# Reading side-chain replacements in a RecO minibinder

How do you grip a surface where greasy side chains sit among charges of both signs, spread over helices, strands and loops? Covering the hydrophobic parts usually pays, but any polar group buried along with them loses its water and needs a new partner. That is the problem at this site on the DNA repair protein RecO from Candidatus Saccharibacteria.

Target sequence: MSDIKTEAIVLKRVNYNEGDRIVTFLTPDGRVSGIAKGARREKSKLAGGIEMFCLSKIVVHQRDTKKTESESEQFGVLTSAKAIEFYQNIISDLEALELASNFLKQISRITQHISSAELFSLTRQTLYFLNQFYLDQNRRQLIAIYFKLNLAKISGEEINVFYDSNNQKLEPNATYDWDDFEKVFVRRPDQSGSIDQNVIKILRLILSTNLGVVLKIKNLTPFLPMLSHIAA

Starting minibinder, 80 residues: MKKKFKEFSEEDKEKIKKLLKIALESEGNAEKNAKKVIKALEESEEPLDGRELVKILLDGGLDDFNAKALRKIVKIIDEN

Folding the sequences together gives this model.
Amino acid sequence: MSDIKTEAIVLKRVNYNEGDRIVTFLTPDGRVSGIAKGARREKSKLAGGIEMFCLSKIVVHQRDTKKTESESEQFGVLTSAKAIEFYQNIISDLEALELASNFLKQISRITQHISSAELFSLTRQTLYFLNQFYLDQNRRQLIAIYFKLNLAKISGEEINVFYDSNNQKLEPNATYDWDDFEKVFVRRPDQSGSIDQNVIKILRLILSTNLGVVLKIKNLTPFLPMLSHIAA
Amino acid sequence: MKKKFKEFSEEDKEKIKKLLKIALESEGNAEKNAKKVIKALEESEEPLDGRELVKILLDGGLDDFNAKALRKIVKIIDEN
């Protein structure tokens, strides 16, 4: 028997019995599920720590951590849940909510096979800044671009922002087009491409630094349509 | 200002019921889940807005929904 003590973000909640919930969490070490006994009762000590769109410190007590059961993921009894970051502004704006729900859906799908501290960090940053900028359309779009590109990176499908379709280095004074099928930059002669060094520099920043730094980049608005296209 | 759901016209209630089935169809139990949400809406003494609707959905464990249908519901709510 062991206790899992970790930071966690709720991925899914299911009502169970008359007063309980089964909660699935994302943690730095992967998915953890637990039963939150009495979580729907008026005096629950657990309810506040298992809200959608919050970061919590949790304790899950497990009986068996071996993979001898074909259907089991890590499952136990939730004994403690204390929220430490609240992202509740997200639910007050339908576009913010749509983005957050889509992000968590994609995270839930990927966490069936991939677990990493980077995935947890991406999820936390994404929810945190979406909550902060929930009414700002341009920043929400940038957050979505950041999420898609870095999720692809974590999944082993990072776009190549250093070499073109002919395996030649991307040059500062060249222009490119984006190939949607091959997910590569194609160099265009005579400067006829729609993508210049500014887009490429921004992509390199998106893939190499945290979201907080990316959100401080000024004058990004003209580039958002192309960035969104590449991130699609 | 904002009305409670039970104070909406029957026309608007029926539109919302139909849209809830669409919004929740990805769960595989859309009819049952829509009925639960409608029951919670009828029993609520809170003025209904988009935030209260989403809160009811999430408290019911319904976190996989069709956003386009949900937007239409919120539009009807905002017009009341």

All structures and binding outcomes here are computed rather than measured. Each candidate is built on the best design so far, the baseline, and compared with it. The starting design cannot be placed reliably on RecO, so its contacts are unknown.

## Leu70→Tyr

Binder Leu70, in helix 4, becomes a larger aromatic with a hydroxyl group. After this replacement, the binder is predicted to bind more loosely. Its placement is uncertain too, so no contact explains the loss, and Leu70 stays.

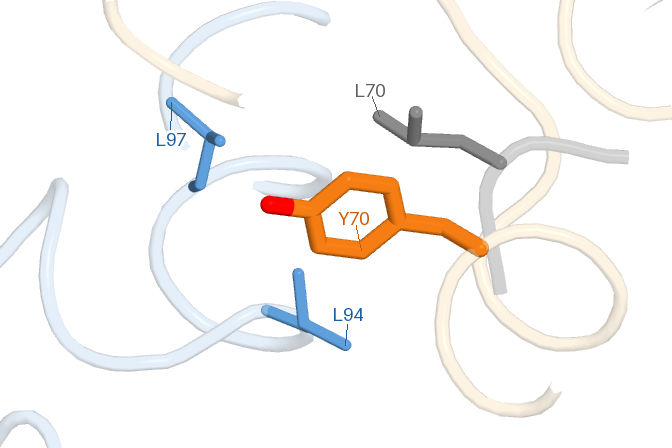
Leu70→Tyr near target Leu94 and Leu97, with the old side chain in gray, the new one in orange and target residues in blue. In every panel, a dashed line is a polar contact in that particular model; a bond that most other predictions lack is treated as absent in the text.

## Arg71→Phe

What is modeled here is a phenyl ring in place of the binder's positively charged Arg71, in helix 4, and it appears to impair binding. Losing the charge may matter, though there is no dependable geometry to check. Arg71 is kept.

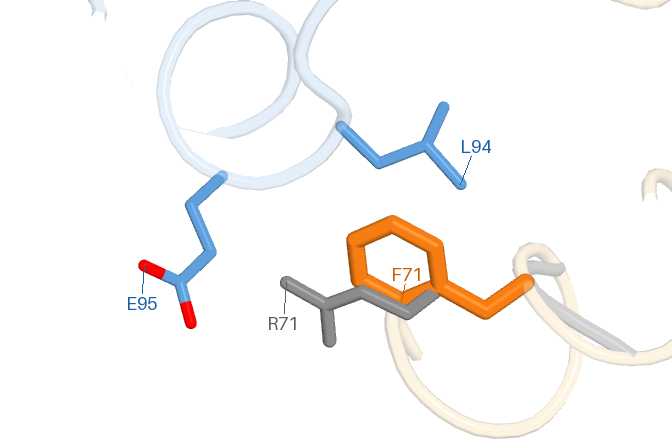
Arg71→Phe near target Leu94 and Glu95, with the old binder laid onto the new pose.

## Leu58→Phe

Binder Leu58, in helix 3, gains bulk while staying hydrophobic. Relative to the baseline, this makes a poorer predicted binder. Hydrophobicity alone seems insufficient here, and the replacement is dropped.

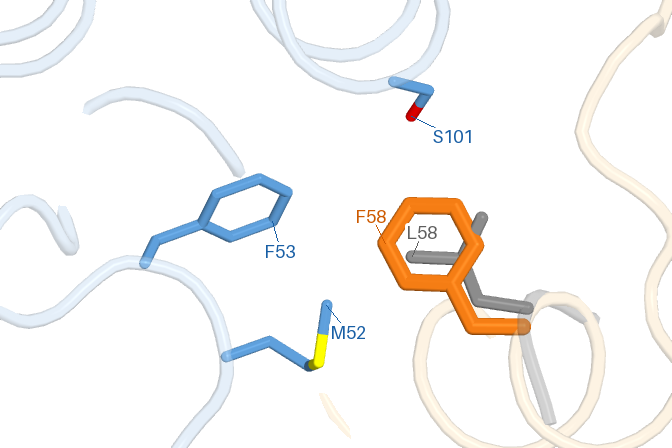
Leu58→Phe near target Met52, Phe53 and Ser101, with the old binder superimposed on the new pose.

## Asp63→Trp

Asp63, a small acidic residue in a binder loop, becomes a bulky aromatic. The binder with Trp63 roughly matches the baseline in predicted binding. It still has no well-defined place on RecO, and the baseline stands.

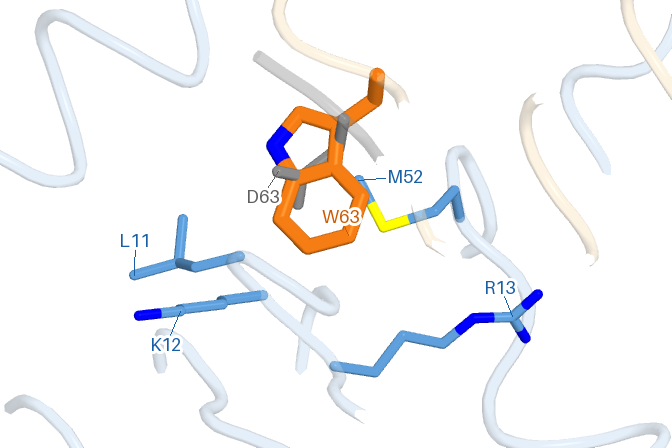
Asp63→Trp beside target Leu11, Lys12, Arg13 and Met52.

## Val54→Arg + Phe65→Tyr

This candidate puts a charge on the binder's helix 3 and a hydroxyl on a loop aromatic. After the pair, the computed affinity is lower. Their effects cannot be separated, and neither is carried forward.

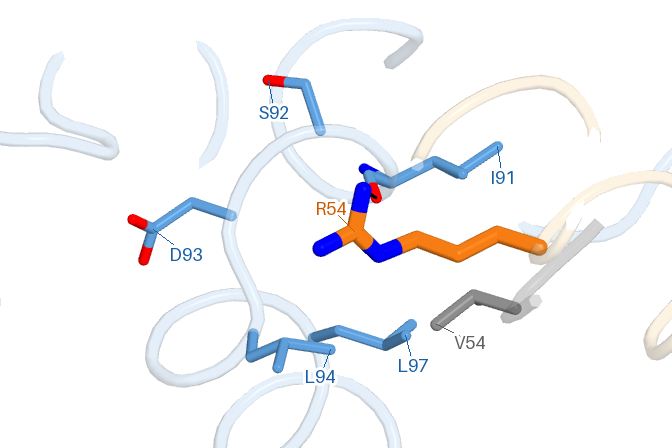
Val54→Arg with target Ile91, Ser92, Asp93, Leu94 and Leu97.

## Asp59→Met

Binder Asp59, in helix 3, trades its carboxylate for a flexible nonpolar chain. The binder is then expected to bind more loosely. No trustworthy contacts say why, and Asp59 remains.

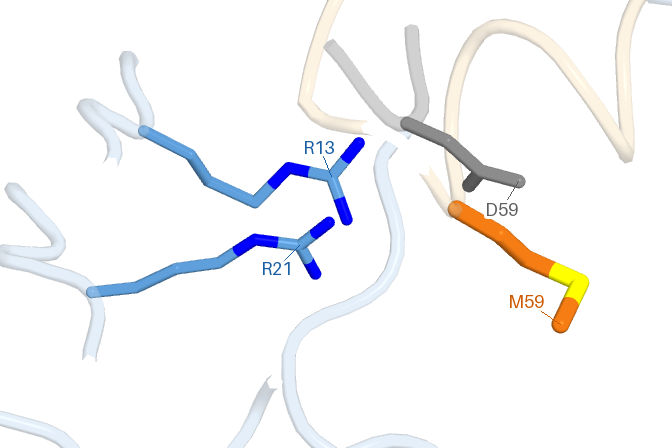
Asp59→Met near target Arg13 and Arg21.

## Asp64→Glu

This candidate lengthens the binder's loop residue Asp64 by one methylene while keeping its charge. As modeled, that appears to leave binding unaffected. The extra reach does not settle the binder's position, so Asp64 stays.

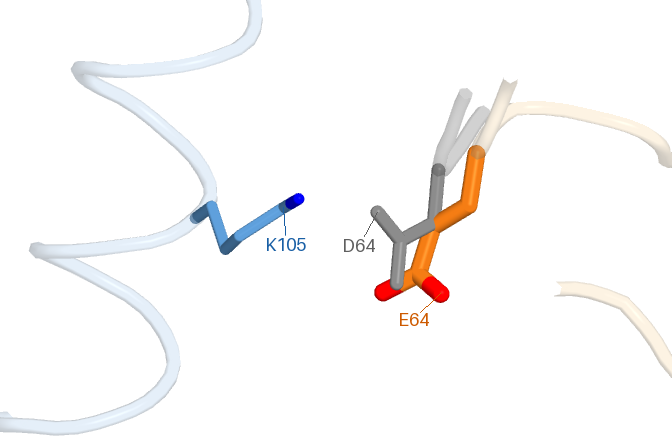
Asp64→Glu beside target Lys105.

## Leu58→Gln + Phe65→Leu

Binder Leu58 turns polar while Phe65 loses its ring. Compared with the baseline, the result is a poorer binder in the prediction. Either replacement could be responsible, and both are set aside.

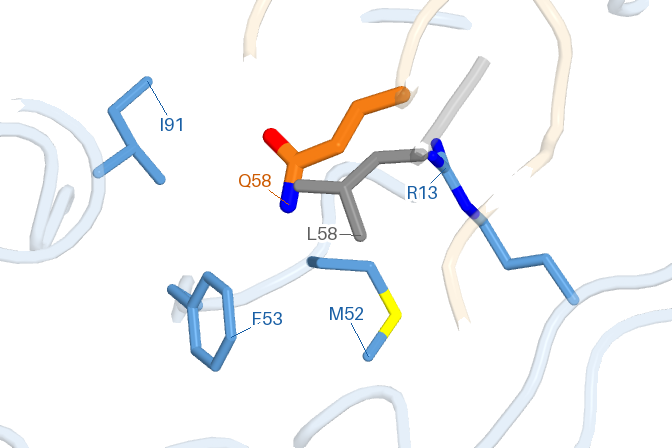
Leu58→Gln with target Arg13, Met52, Phe53 and Ile91.

## Leu58→Lys

Here binder Leu58 becomes a long, positively charged residue. The binder with Lys58 is predicted to underperform the baseline. A charge may be unwelcome at this position, though no reliable contacts confirm that, and leucine is retained.

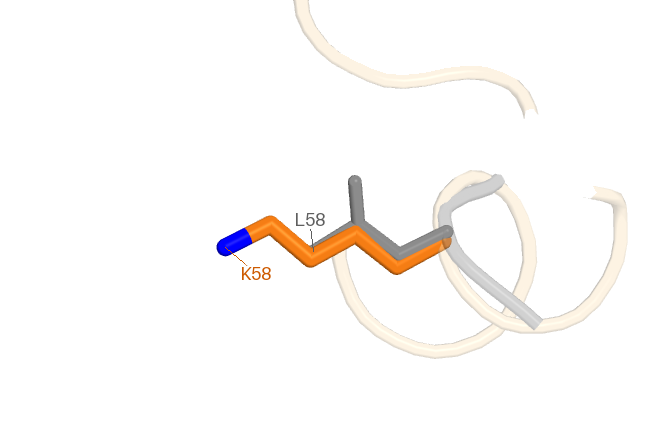
Leu58→Lys with the old binder laid onto the new pose and no target residue close enough to draw.

## Leu58→His + Asp59→Tyr

Two neighbors on the binder's helix 3 both receive polar aromatic rings. After these replacements, predicted affinity is lower. The complex is too uncertain to show a cause, and the baseline is unchanged.

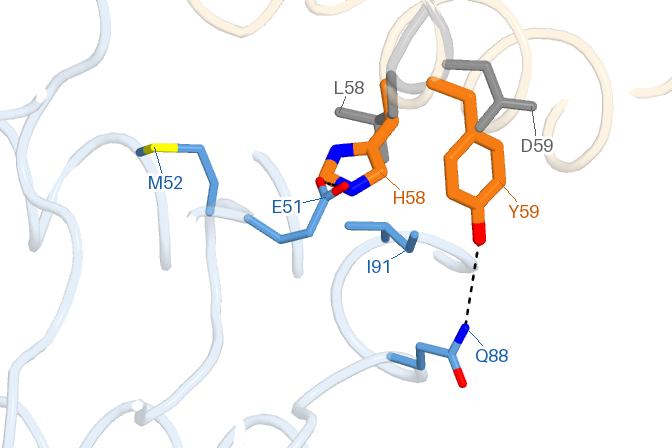
Leu58→His + Asp59→Tyr near target Glu51, Met52, Gln88 and Ile91, with the old binder overlaid on the new pose.

## Val54→Trp

The binder's compact Val54 becomes the largest aromatic. With this replacement, the modeled binder likely holds on more loosely. Crowding is a plausible but unconfirmed reason, and Val54 stays.

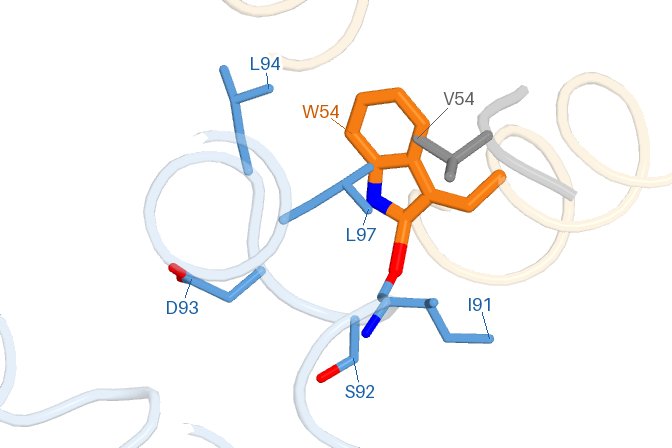
Val54→Trp with target Ile91, Ser92, Asp93, Leu94 and Leu97.

## Leu58→Met + Gly61→Gln

What is modeled in this case is an unbranched hydrophobe at binder position 58, plus a side chain on a loop glycine. The combination appears to weaken binding. Altered packing or reduced loop freedom might explain it, and neither replacement is kept.

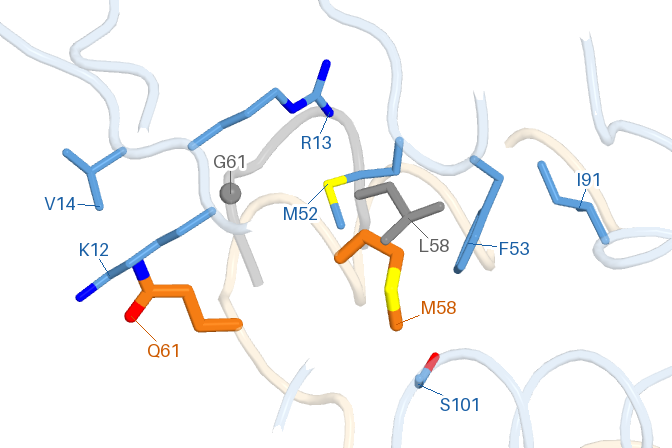
Leu58→Met + Gly61→Gln among target Lys12, Arg13, Val14, Met52, Phe53, Ile91 and Ser101.

## Asp63→Gln

The binder's loop residue Asp63, with no assignable partner in the baseline, becomes a slightly longer, neutral amide. Relative to the baseline, this makes a far better predicted binder.

The complex now has a well-defined arrangement. Gln63 hydrogen-bonds to the backbone of target Leu11 and Arg13 and rests against target Lys12 and Met52. An amide can both donate and accept hydrogen bonds, which suits exposed strand backbone. That probably explains the series: aspartate only accepts, while tryptophan can donate but has a very different shape. Gln63 enters the baseline.

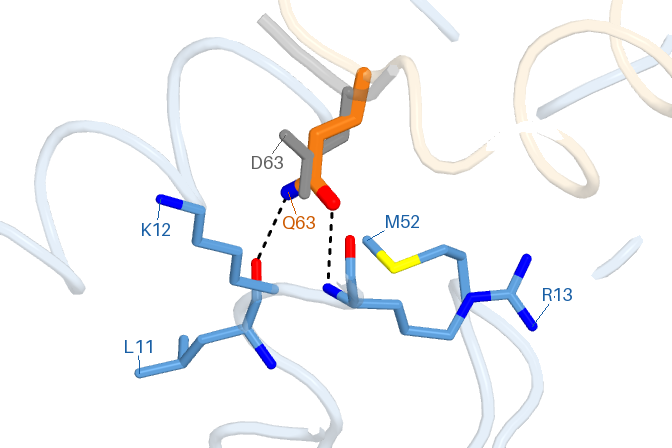
Asp63→Gln beside target Leu11, Lys12, Arg13 and Met52.

## Ser26→Lys + Gly50→Val

Neither binder Ser26, in helix 1, nor Gly50, in helix 3, touches RecO consistently. The binder with both replacements is predicted to outbind the baseline.

Val50 lies against target Ser92 and Leu94, whereas Lys26 sits near target Lys105, a potentially repulsive pairing. Added nonpolar contact is the easier explanation, but neither replacement is tested alone, so the gain belongs to the pair. Both are carried forward.

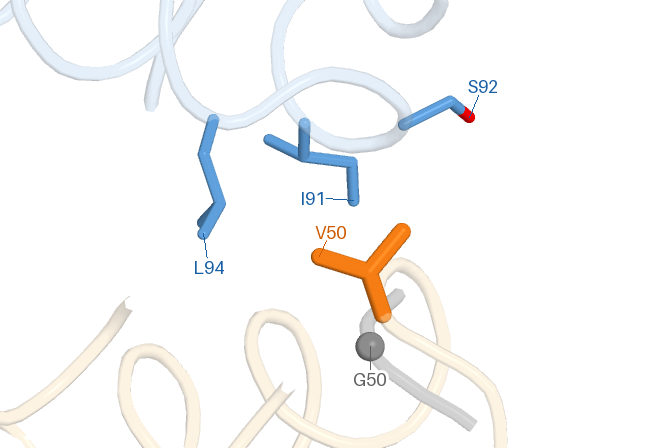
Gly50→Val near target Ile91, Ser92 and Leu94.

## Lys72→Glu

This replacement reverses the charge of binder Lys72, a helix 4 residue with no lasting target contact. Afterward, the computed affinity is about the same. Glu72 finds no regular partner either, which suggests the position lies outside the interface. Lys72 stays.

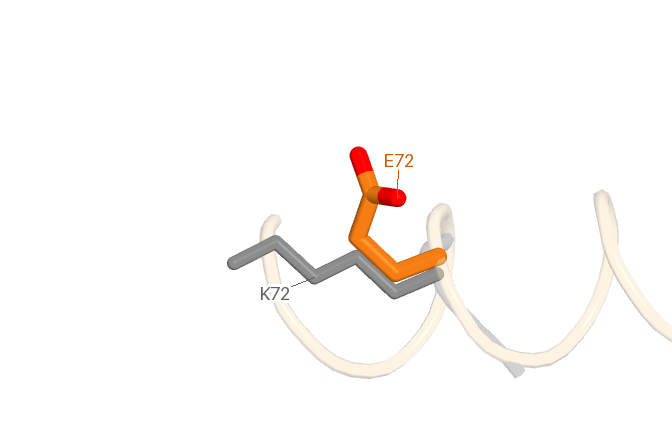
Lys72→Glu, with no target residue near enough to draw.

## Arg51→Leu

Binder Arg51, in helix 3, hydrogen-bonds to target Ser92 and the backbone of target Gln88, while lying along Ile91 and Ser92. After its replacement by leucine, the binder is predicted to bind far more loosely.

Leu51 keeps only the contact with target Ile91. Its side chain cannot form hydrogen bonds, and losing them is the likely cost. The baseline keeps Arg51.

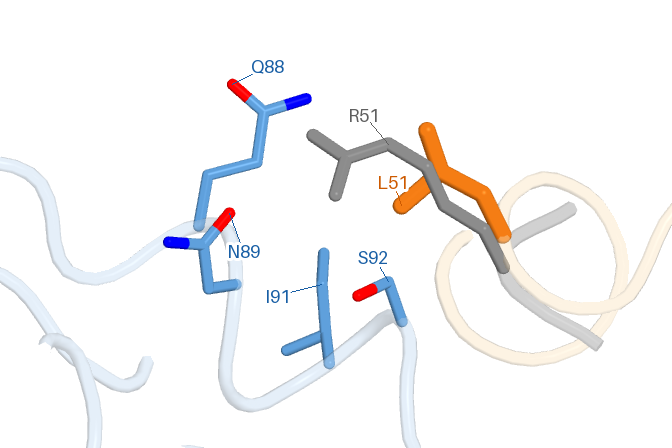
Arg51→Leu with target Gln88, Asn89, Ile91 and Ser92.

## Leu58→Arg + Gln63→Met

Binder Leu58 touches target Met52 and hydrogen-bonds through its own backbone to target Arg13. Binder Gln63 bonds to the backbone of target Leu11 and Arg13 and contacts Lys12. Modeling arginine at 58 and methionine at 63 appears to impair binding severely.

The binder can no longer be placed with confidence. Methionine lacks the amide, and arginine puts a charge at a nonpolar contact, so either or both could be responsible. Neither is kept.

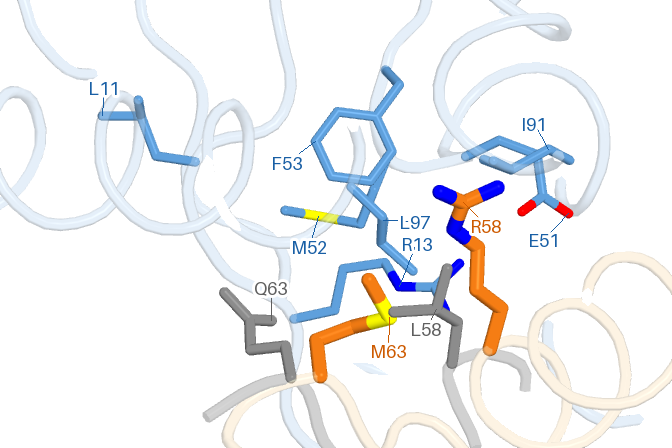
Leu58→Arg + Gln63→Met among target Leu11, Arg13, Glu51, Met52, Phe53, Ile91 and Leu97.

## Ala67→Phe

Binder Ala67, in helix 4, touches target Glu98. Relative to the baseline, adding a phenyl ring here makes a much better predicted binder.

Phe67 keeps that contact and also reaches target Leu97 and Ser101. The ring probably covers a stretch of the target helix that a methyl group leaves open. Phe67 is carried forward.

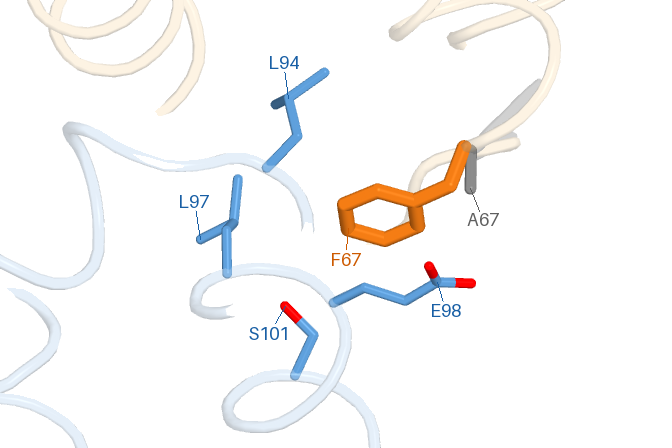
Ala67→Phe with target Leu94, Leu97, Glu98 and Ser101.

## Ser26→Lys + Gly50→Val + Asp63→Gln + Ala67→Phe

The best design overall carries these four replacements. It has a confidently modeled interface and is predicted to bind far better than the start.

Final sequence: MKKKFKEFSEEDKEKIKKLLKIALEKEGNAEKNAKKVIKALEESEEPLDVRELVKILLDGGLQDFNFKALRKIVKIIDEN

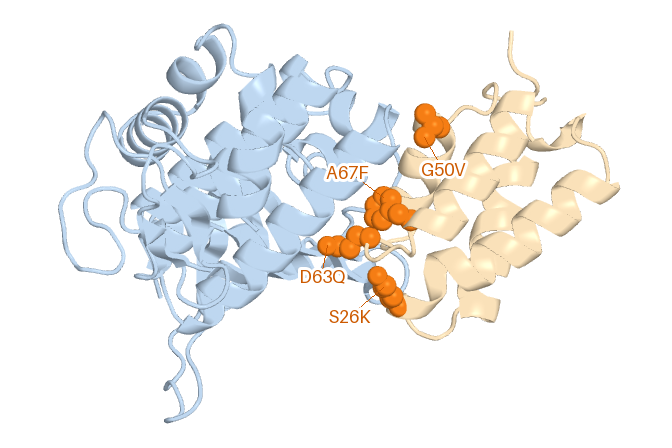
The whole final complex, with RecO in pale blue, the binder in pale orange and side chains that differ from the start as orange spheres.

## What RecO asks of a binder

The predictions favor hydrogen bonds to the target's backbone, supported by well-fitted hydrophobic contacts. The clearest preferences on the binder are a glutamine amide at 63 for the strand at target Leu11 and Arg13, arginine at 51 for target Gln88 and Ser92, and a phenyl ring at 67 against target Leu97, Glu98 and Ser101.

Around these, the models favor modest aliphatic side chains. In the final complex, binder Val50, Leu70 and Val74 gather around target Leu94, binder Val54 meets target Ile91 and Leu97, and binder Leu58 covers target Met52. Complementary charges accompany this packing: binder Arg71 forms salt bridges with target Glu95 and Glu98, and binder Asp64 pairs with target Lys105. The backbone of binder Leu58, Asp59 and Gly60 hydrogen-bonds to target Arg13, Arg21 and Asn15, respectively, so that segment's shape is probably worth preserving.

The predictions argue against swapping binder Arg51 or Arg71 for hydrophobes, and against aromatics at 54, 58 or 70. Every candidate that replaces Leu58 fares worse, though several carry a second change. Most of the evidence at 54, 58, 70 and 71 comes from poorly defined complexes, so treat it more cautiously.

Finally, avoid judging a residue by one awkward neighbor. Binder Lys26 sits near target Lys105 and binder Asp59 near target Glu51, yet the first arrives in a favorable pair, and replacing the second with methionine lowers the starting design's predicted affinity.